# Side-chain replacements in a minibinder against an S24 family peptidase

The target is an S24 family peptidase from Desulfovibrionaceae.

Target sequence: RKGNPRDMVLMRVSGDSMEPEIMDNDIVLIDQGKRDVTPGRLYAIGFDEAIYLKRIDILPGKVILKSTNAAYPPVELDTRGDCEDAFRVIGRVLGCGREYK

Starting binder sequence: QFDNFAIPFEEFEDIYNAEPKEKEKKRKKLLKKVFKKYKNLSEEEKKEIKKQFEEYLKIFVKFYKELQ

Backbone model:
Amino acid sequence: RKGNPRDMVLMRVSGDSMEPEIMDNDIVLIDQGKRDVTPGRLYAIGFDEAIYLKRIDILPGKVILKSTNAAYPPVELDTRGDCEDAFRVIGRVLGCGREYK
Amino acid sequence: QFDNFAIPFEEFEDIYNAEPKEKEKKRKKLLKKVFKKYKNLSEEEKKEIKKQFEEYLKIFVKFYKELQ
Repeated sequence: RKGNPRDMVLMRVSGDSMEPEIMDNDIVLIDQGKRDVTPGRLYAIGFDEAIYLKRIDILPGKVILKSTNAAYPPVELDTRGDCEDAFRVIGRVLGCGREYK
Repeated sequence: QFDNFAIPFEEFEDIYNAEPKEKEKKRKKLLKKVFKKYKNLSEEEKKEIKKQFEEYLKIFVKFYKELQ
């Protein structure tokens, strides 16, 4: 799977919401040109002025943001109202890298 | 939660593809941009940022080779 390198960024992960899939201090590659949601894929999400990693389910009238770590419950967002929280897809996570300890 | 500092992939690509004599100059320039994101850095904090910067470069190489 190829993307446009000009749309890509590297970011360091802080926190454990995607453990064990993605660990604290991992570096992720994000393609900001891939914002269309494909179920089961991992995305960088802008929400309340912070950036999170989530998987996205799209259902009638709502979106569900899911973490891999079960300690973090899914977040449901209503997509039918005009008072939605600020929520945007920043890009698709293409990969995760870490150095040996 | 993410660190708010995202580094464009192109910045590392530019370093990687530079002539050997230009690579260190380009690395220092990018590292200077990184340091500008912070204020009042101690010498210990600068060492840590430099270490993390080297980790970014190594991880970039892995991704860049996969994308070829």

Nothing here is measured in a laboratory: every structure and every effect is a computational prediction.

## p.Phe9Pro

Binder Phe9, in helix 1, rests against target Pro5, Met8, Leu10 and Leu29 and shares a backbone hydrogen bond with that methionine. With p.Phe9Pro, predicted binding deteriorates sharply, and the starting binder remains the working design. No reliable pose emerges. Proline lacks both the aromatic ring and the backbone amide hydrogen, so it probably disrupts packing and backbone pairing together.

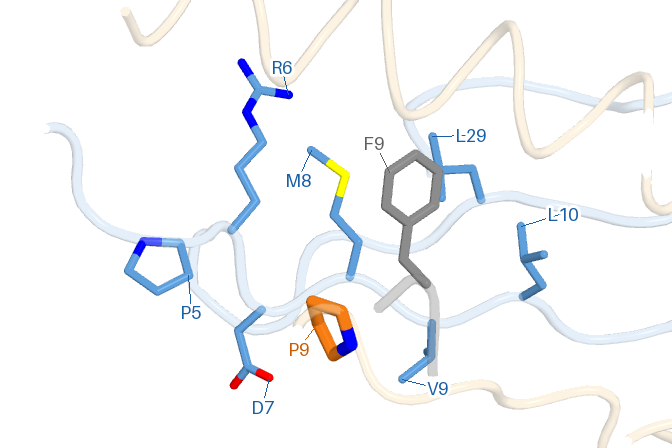
The p.Phe9Pro replacement, with the old side chain gray, the new one orange, and target residues including Pro5, Met8, Leu10 and Leu29 blue. In every panel, a dashed line is a polar contact in that particular model; only those that persist from model to model count as bonds in the text.

## p.Glu10Lys

Binder Glu10, also in helix 1, leans on target Arg6. Introduced into the working design, p.Glu10Lys produces essentially no change in predicted binding and is not kept. Lysine touches the same arginine despite the reversed charge, suggesting that this contact owes little to electrostatics.

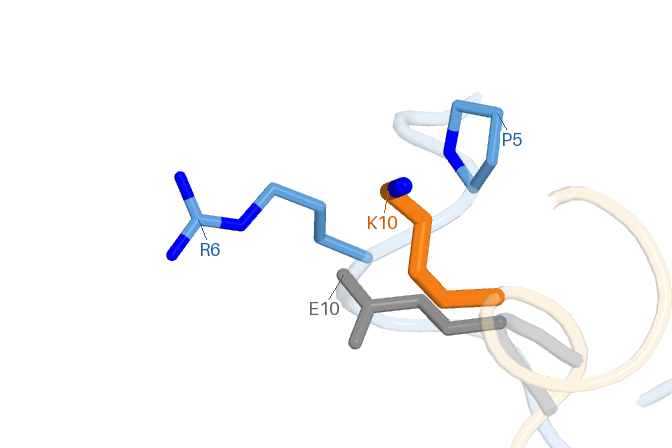
The p.Glu10Lys replacement beside target Pro5 and Arg6.

## p.Phe2Tyr

Phe2, in the binder's N-terminal loop, contacts target Met11, Arg12, Val13, Val28, Ile51 and Leu53, pairing its backbone with Ile51. For the p.Phe2Tyr variant, the interface is predicted to bind about equally well, and the working design stands. The tyrosine has no persistent target contact, so the extensive packing at this position appears dispensable.

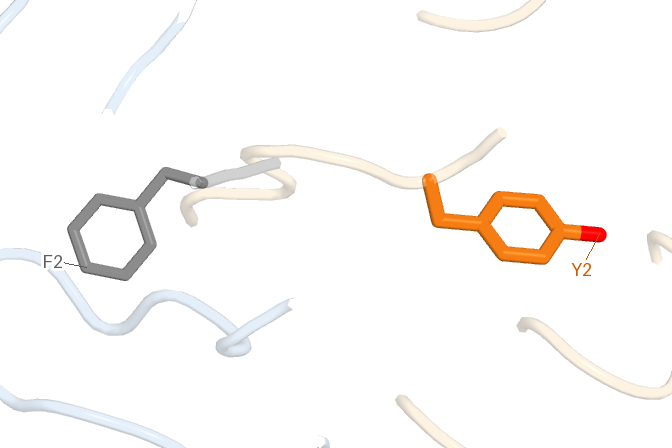
The p.Phe2Tyr replacement, with the old binder superposed on the new pose and no target residue near enough to draw.

## p.Ile59Arg + p.Phe63Met + p.Gln68Asp

In binder helix 3, Ile59 covers target Ile27, Gly97 and Arg98, while Phe63 covers target Leu10, Leu29, Gly95 and Cys96. The binder's terminal Gln68 grazes target Lys2. Adding these replacements is expected to make binding much weaker, and they are dropped. The binder cannot be placed with confidence. A charge on a largely nonpolar patch and the loss of a ring are both plausible causes, but neither is isolated.

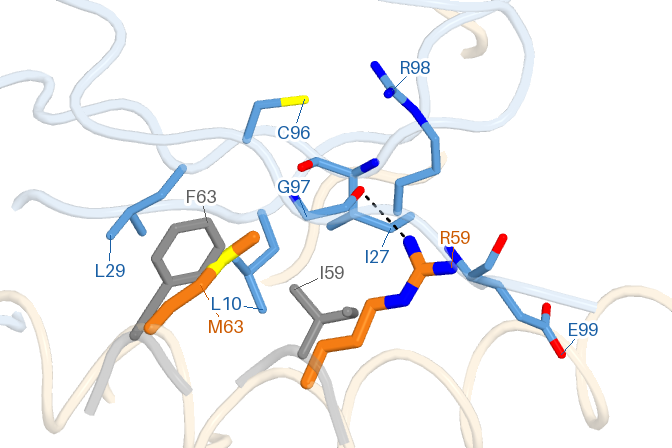
The p.Ile59Arg and p.Phe63Met replacements near target Leu10, Ile27, Leu29 and Cys96 to Glu99.

## p.Gln1Tyr + p.Pro8Met + p.Phe63Tyr

Binder Gln1 hydrogen-bonds to target Ser14, binder Pro8 brushes target Met8 and Val9, and binder Phe63 occupies the patch around target Leu10 and Leu29. Modelled in complex with the target, this variant seems a weaker binder and is set aside. Its pose is uncertain. Burying a hydroxyl at position 63 may be costly, although either loop replacement could contribute.

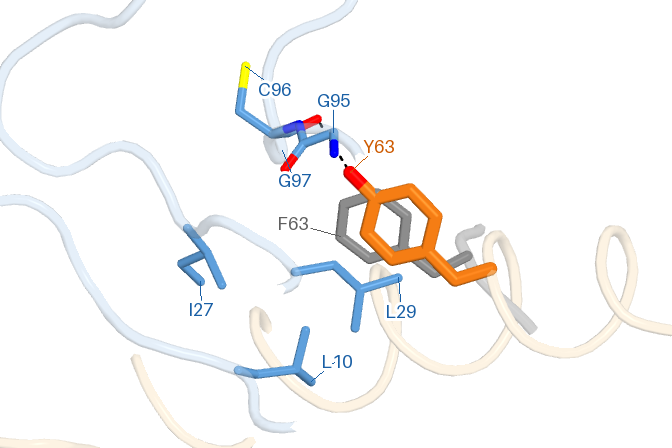
The p.Phe63Tyr replacement among target Leu10, Ile27, Leu29 and Gly95 to Gly97.

## p.Ile59Tyr

Binder Ile59 lays a compact, branched side chain over target Ile27, Gly97 and Arg98. The prediction for p.Ile59Tyr is that binding deteriorates, so isoleucine stays. Tyrosine keeps those contacts and adds hydrogen bonds to the backbone of target Arg98 and Glu99, while binder Ala6 loses target Val9. The larger ring may shift the binder enough to outweigh the added bonds.

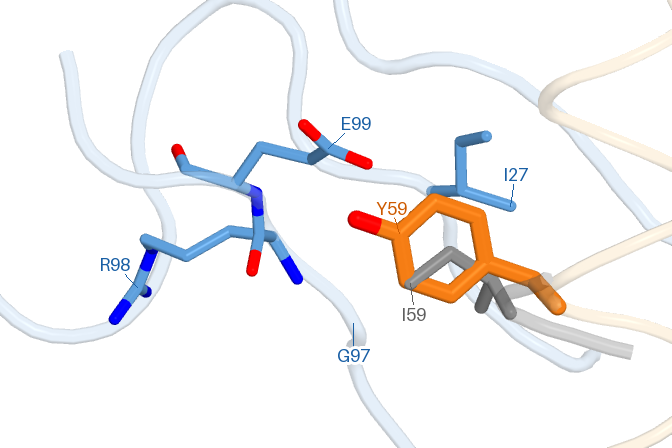
The p.Ile59Tyr replacement beside target Ile27, Gly97, Arg98 and Glu99.

## p.Ala6Ser + p.Pro8Asn + p.Glu55Leu

In the binder's loop, Ala6 sits against target Val9 and Met11, and Pro8 skims target Met8 and Val9. Binder Glu55, in helix 3, forms a salt bridge with target Arg12 but lies near the like-charged target Glu99. Together, the replacements produce a loss in predicted binding and are discarded.

Ser6 and Asn8 make only glancing contacts, and Leu55 trades the salt bridge for packing against target Ile27 and Glu99. Binder Lys58 also loses its bridge to that glutamate. Looser loop packing or lost charge pairing could be responsible.

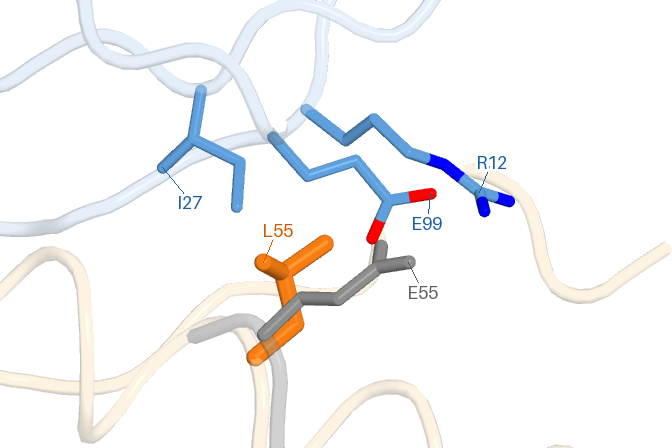
The p.Glu55Leu replacement with target Arg12, Ile27 and Glu99.

## p.Gln1Arg + p.Phe5Gln + p.Pro8Thr

These positions all lie in the binder's N-terminal loop: Gln1 bonds to target Ser14, Phe5 grazes target Leu10 and Met11, and Pro8 brushes target Met8 and Val9. For this variant, the interface is computed to bind worse, leaving the working design unchanged. Without a dependable pose, contacts cannot explain the result. Every variant replacing Pro8 fares worse, hinting that its rigidity helps, but it is never replaced alone.

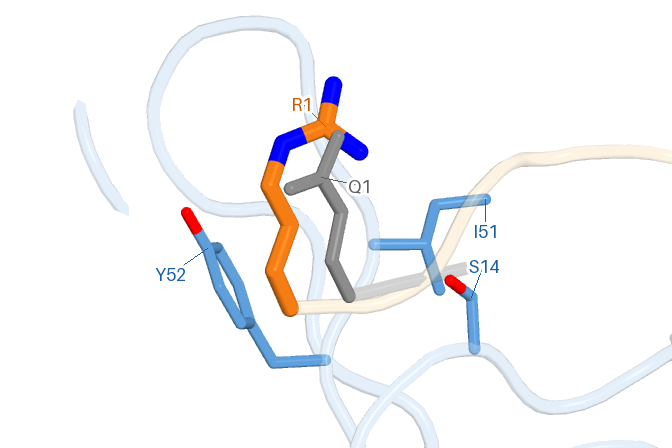
The p.Gln1Arg replacement with target Ser14, Ile51 and Tyr52.

## p.Phe9Tyr

The ring of binder Phe9 lies among target Pro5, Met8, Leu10 and Leu29. Adding p.Phe9Tyr is expected to make binding much tighter, and this variant becomes the working design.

Tyrosine preserves that packing and the backbone bond to target Met8. Binder Glu10 gains target Pro5, and binder Phe63 gains target Ile27 and Val28, while binder Phe2 releases target Val13, Ile51 and Leu53. The hydroxyl has no evident bonding partner on the target, so the benefit may come from better seating of the helices.

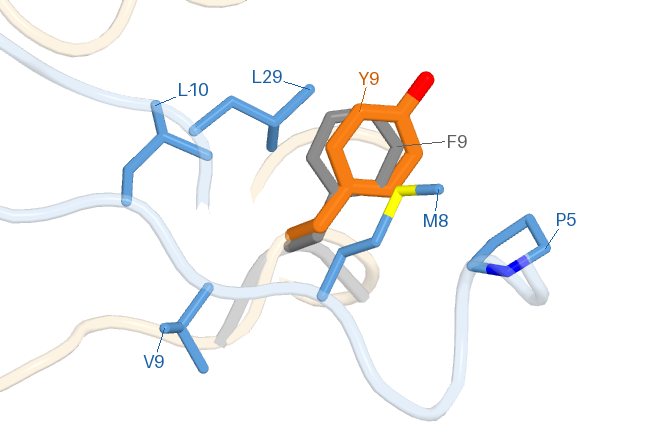
The p.Phe9Tyr replacement among target Pro5, Met8, Val9, Leu10 and Leu29.

## p.Gln52Tyr + p.Glu55Tyr + p.Phe63Tyr

Along binder helix 3, Gln52 lightly touches target Arg12, Glu55 pairs with that arginine, and Phe63 fills the patch that now includes target Ile27 and Val28. Modelled with the target, this variant appears a far weaker binder and is not retained. No convincing pose is found. The tyrosines may crowd the helix face, and they also remove a charge pair and bring a hydroxyl to nonpolar surface.

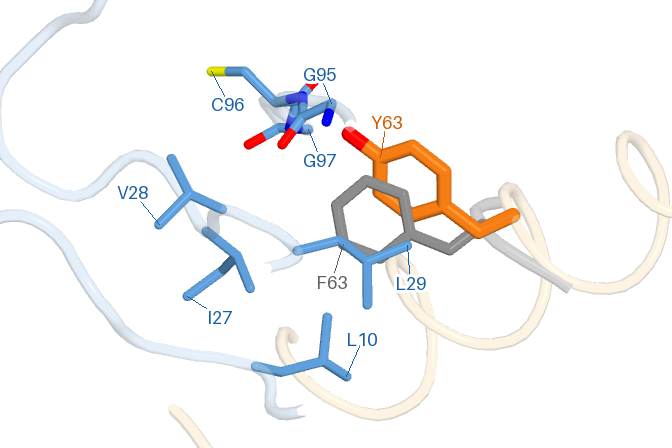
The p.Phe63Tyr replacement with target Leu10, Ile27 to Leu29 and Gly95 to Gly97.

## p.Asp3Gly + p.Glu55Gln + p.Lys58Arg

Binder Asp3, in the loop, only grazes target Met11 and Arg12. Binder Glu55 bridges to target Arg12 while pressing against target Glu99, the salt-bridge partner of binder Lys58. With these replacements, predicted binding improves, and all three join the working design.

Gly3 hydrogen-bonds through its backbone to target Arg12. Gln55 bonds to the backbone of target Asn25 and rests on target Ile27, while Arg58 maintains the bridge to target Glu99. Binder Gln52 also gains a hydrogen bond to target Arg12. Relieving repulsion while preserving polar bonding is a plausible explanation, as is a more pliable loop, but no replacement can take individual credit.

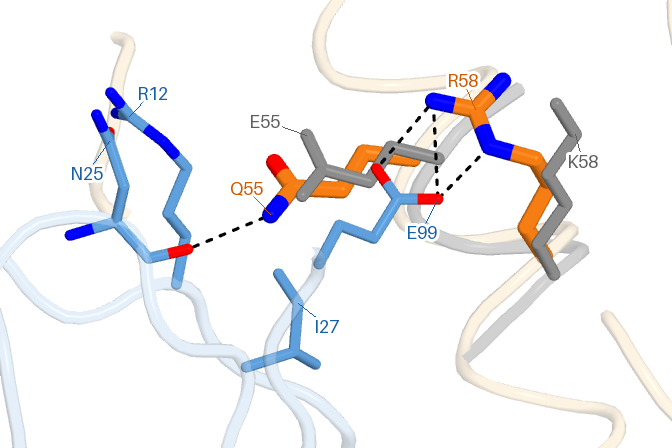
The p.Glu55Gln and p.Lys58Arg replacements with target Arg12, Asn25, Ile27 and Glu99.

## p.Glu10Lys in the updated design

Binder Glu10 now touches target Pro5 as well as Arg6. Introduced into this working design, p.Glu10Lys produces no appreciable change in computed binding and is left out. This time lysine makes no lasting target contact, further evidence that the position contributes little.

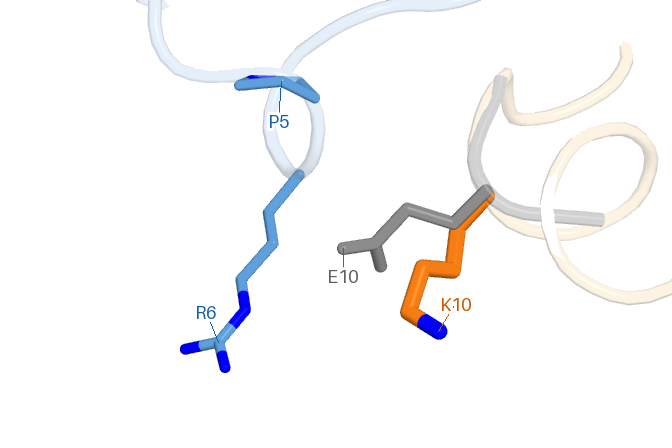
The p.Glu10Lys replacement with target Pro5 and Arg6.

## p.Ile59Val

Binder Ile59 now spans target Ile27, Gly97, Arg98 and Glu99. For the p.Ile59Val variant, the interface is predicted to bind much as before, and isoleucine is retained. Valine loses only target Arg98, and binder Phe63 gains target Gly97. A smaller branched hydrophobe apparently suffices here.

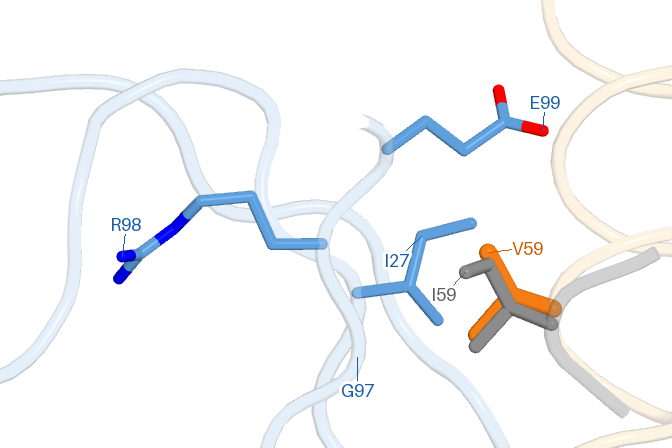
The p.Ile59Val replacement beside target Ile27 and Gly97 to Glu99.

## p.Phe5Gly + p.Phe63Tyr + p.Glu66Leu

Binder Phe5 skims target Leu10 to Arg12, and binder Phe63 contacts target Leu10, Ile27 to Leu29, Gly95 and Cys96. Glu66, in binder helix 3, has no regular target partner. Adding these replacements is expected to weaken binding greatly, and none is kept.

Neither Gly5 nor Leu66 engages the target consistently. Tyr63 hydrogen-bonds to the backbone of target Ile27, Leu29 and Gly95 to Gly97, but its packing shrinks to target Leu10, Leu29 and Gly95. Those bonds may not repay the cost of stripping water from the hydroxyl, although glycine could also loosen the loop.

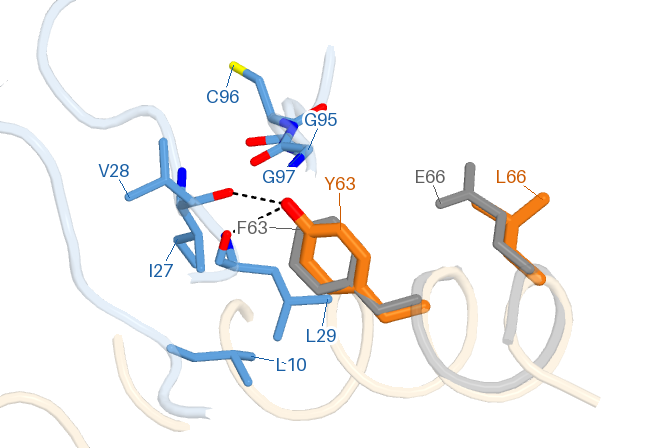
The p.Phe63Tyr and p.Glu66Leu replacements with target Leu10, Ile27 to Leu29 and Gly95 to Gly97.

## p.Tyr56Asp

Binder Tyr56, in helix 3, lies across target Leu10, Met11, Arg12 and Ile27 and hydrogen-bonds to the arginine's backbone. In the modelled complex, p.Tyr56Asp seems a much weaker binder, so tyrosine stays. Aspartate offers only a salt bridge to target Arg12. Binder Gln55 and Phe63 both lose target Ile27, and Gln55 also loses its bond to target Asn25. A charge pair apparently cannot substitute for the ring's broad coverage.

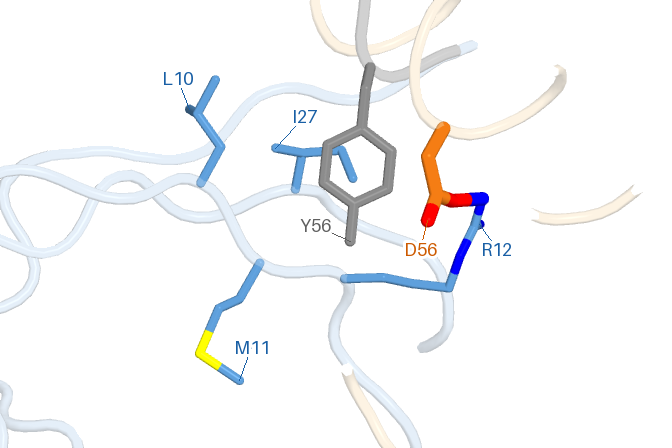
The p.Tyr56Asp replacement with target Leu10, Met11, Arg12 and Ile27.

## p.Phe63Leu

Binder Phe63 reaches across target strands at Leu10, Ile27 to Leu29, Gly95 and Cys96. With p.Phe63Leu, predicted binding deteriorates, and the working design is unchanged. Leucine only brushes the patch. Although binder Phe60 gains target Leu10, binder Tyr9 exchanges that contact for target Leu29, and binder Leu67 loses target Met8. This isolated replacement suggests that the site needs the ring's reach as well as its hydrophobicity.

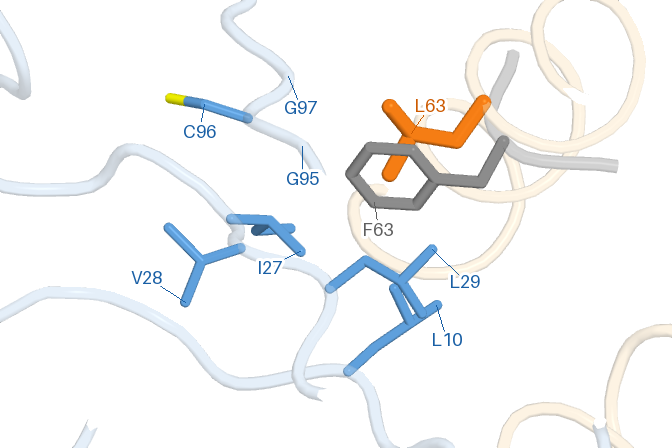
The p.Phe63Leu replacement with target Leu10, Ile27 to Leu29 and Gly95 to Gly97.

## The design carrying p.Asp3Gly + p.Phe9Tyr + p.Glu55Gln + p.Lys58Arg

This design is the best overall. Its interface is modelled with confidence, and its predicted binding far exceeds that of the starting binder.

Final sequence: QFGNFAIPYEEFEDIYNAEPKEKEKKRKKLLKKVFKKYKNLSEEEKKEIKKQFEQYLRIFVKFYKELQ

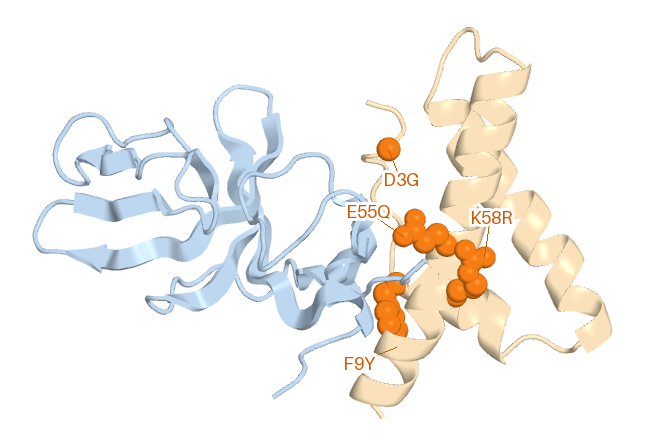
The whole final complex, with the target pale blue, the binder pale orange and the side chains that differ from the start as orange spheres.

The predictions favor a binder that covers the target's nonpolar strand surface, around Met8, Leu10, Ile27 and Leu29, with aromatic rings at positions 9, 56 and 63. Tyrosine is preferred at 9 and 56, and phenylalanine at 63. Position 59 suits a compact hydrophobe, either isoleucine or valine. Backbone bonds from binder Ile7 and Tyr9 to target Leu10 and Met8 align the chain beside this core.

At the polar rim, the favored combination is neutral Gln55 and positive Arg58 near target Glu99, with binder Gly3 and Gln52 bonding to target Arg12. Binder positions 2 and 10 tolerate the replacements tried.

The predictions disfavor proline at 9, aspartate at 56, tyrosine at 59 and leucine at 63. Tyrosine or methionine at 63, arginine at 59 and removal of binder Pro8 also warrant caution, though each appears only alongside other replacements. Across this surface, the modelled complexes favor well-fitted nonpolar packing over hydrogen bonds or salt bridges gained at its expense.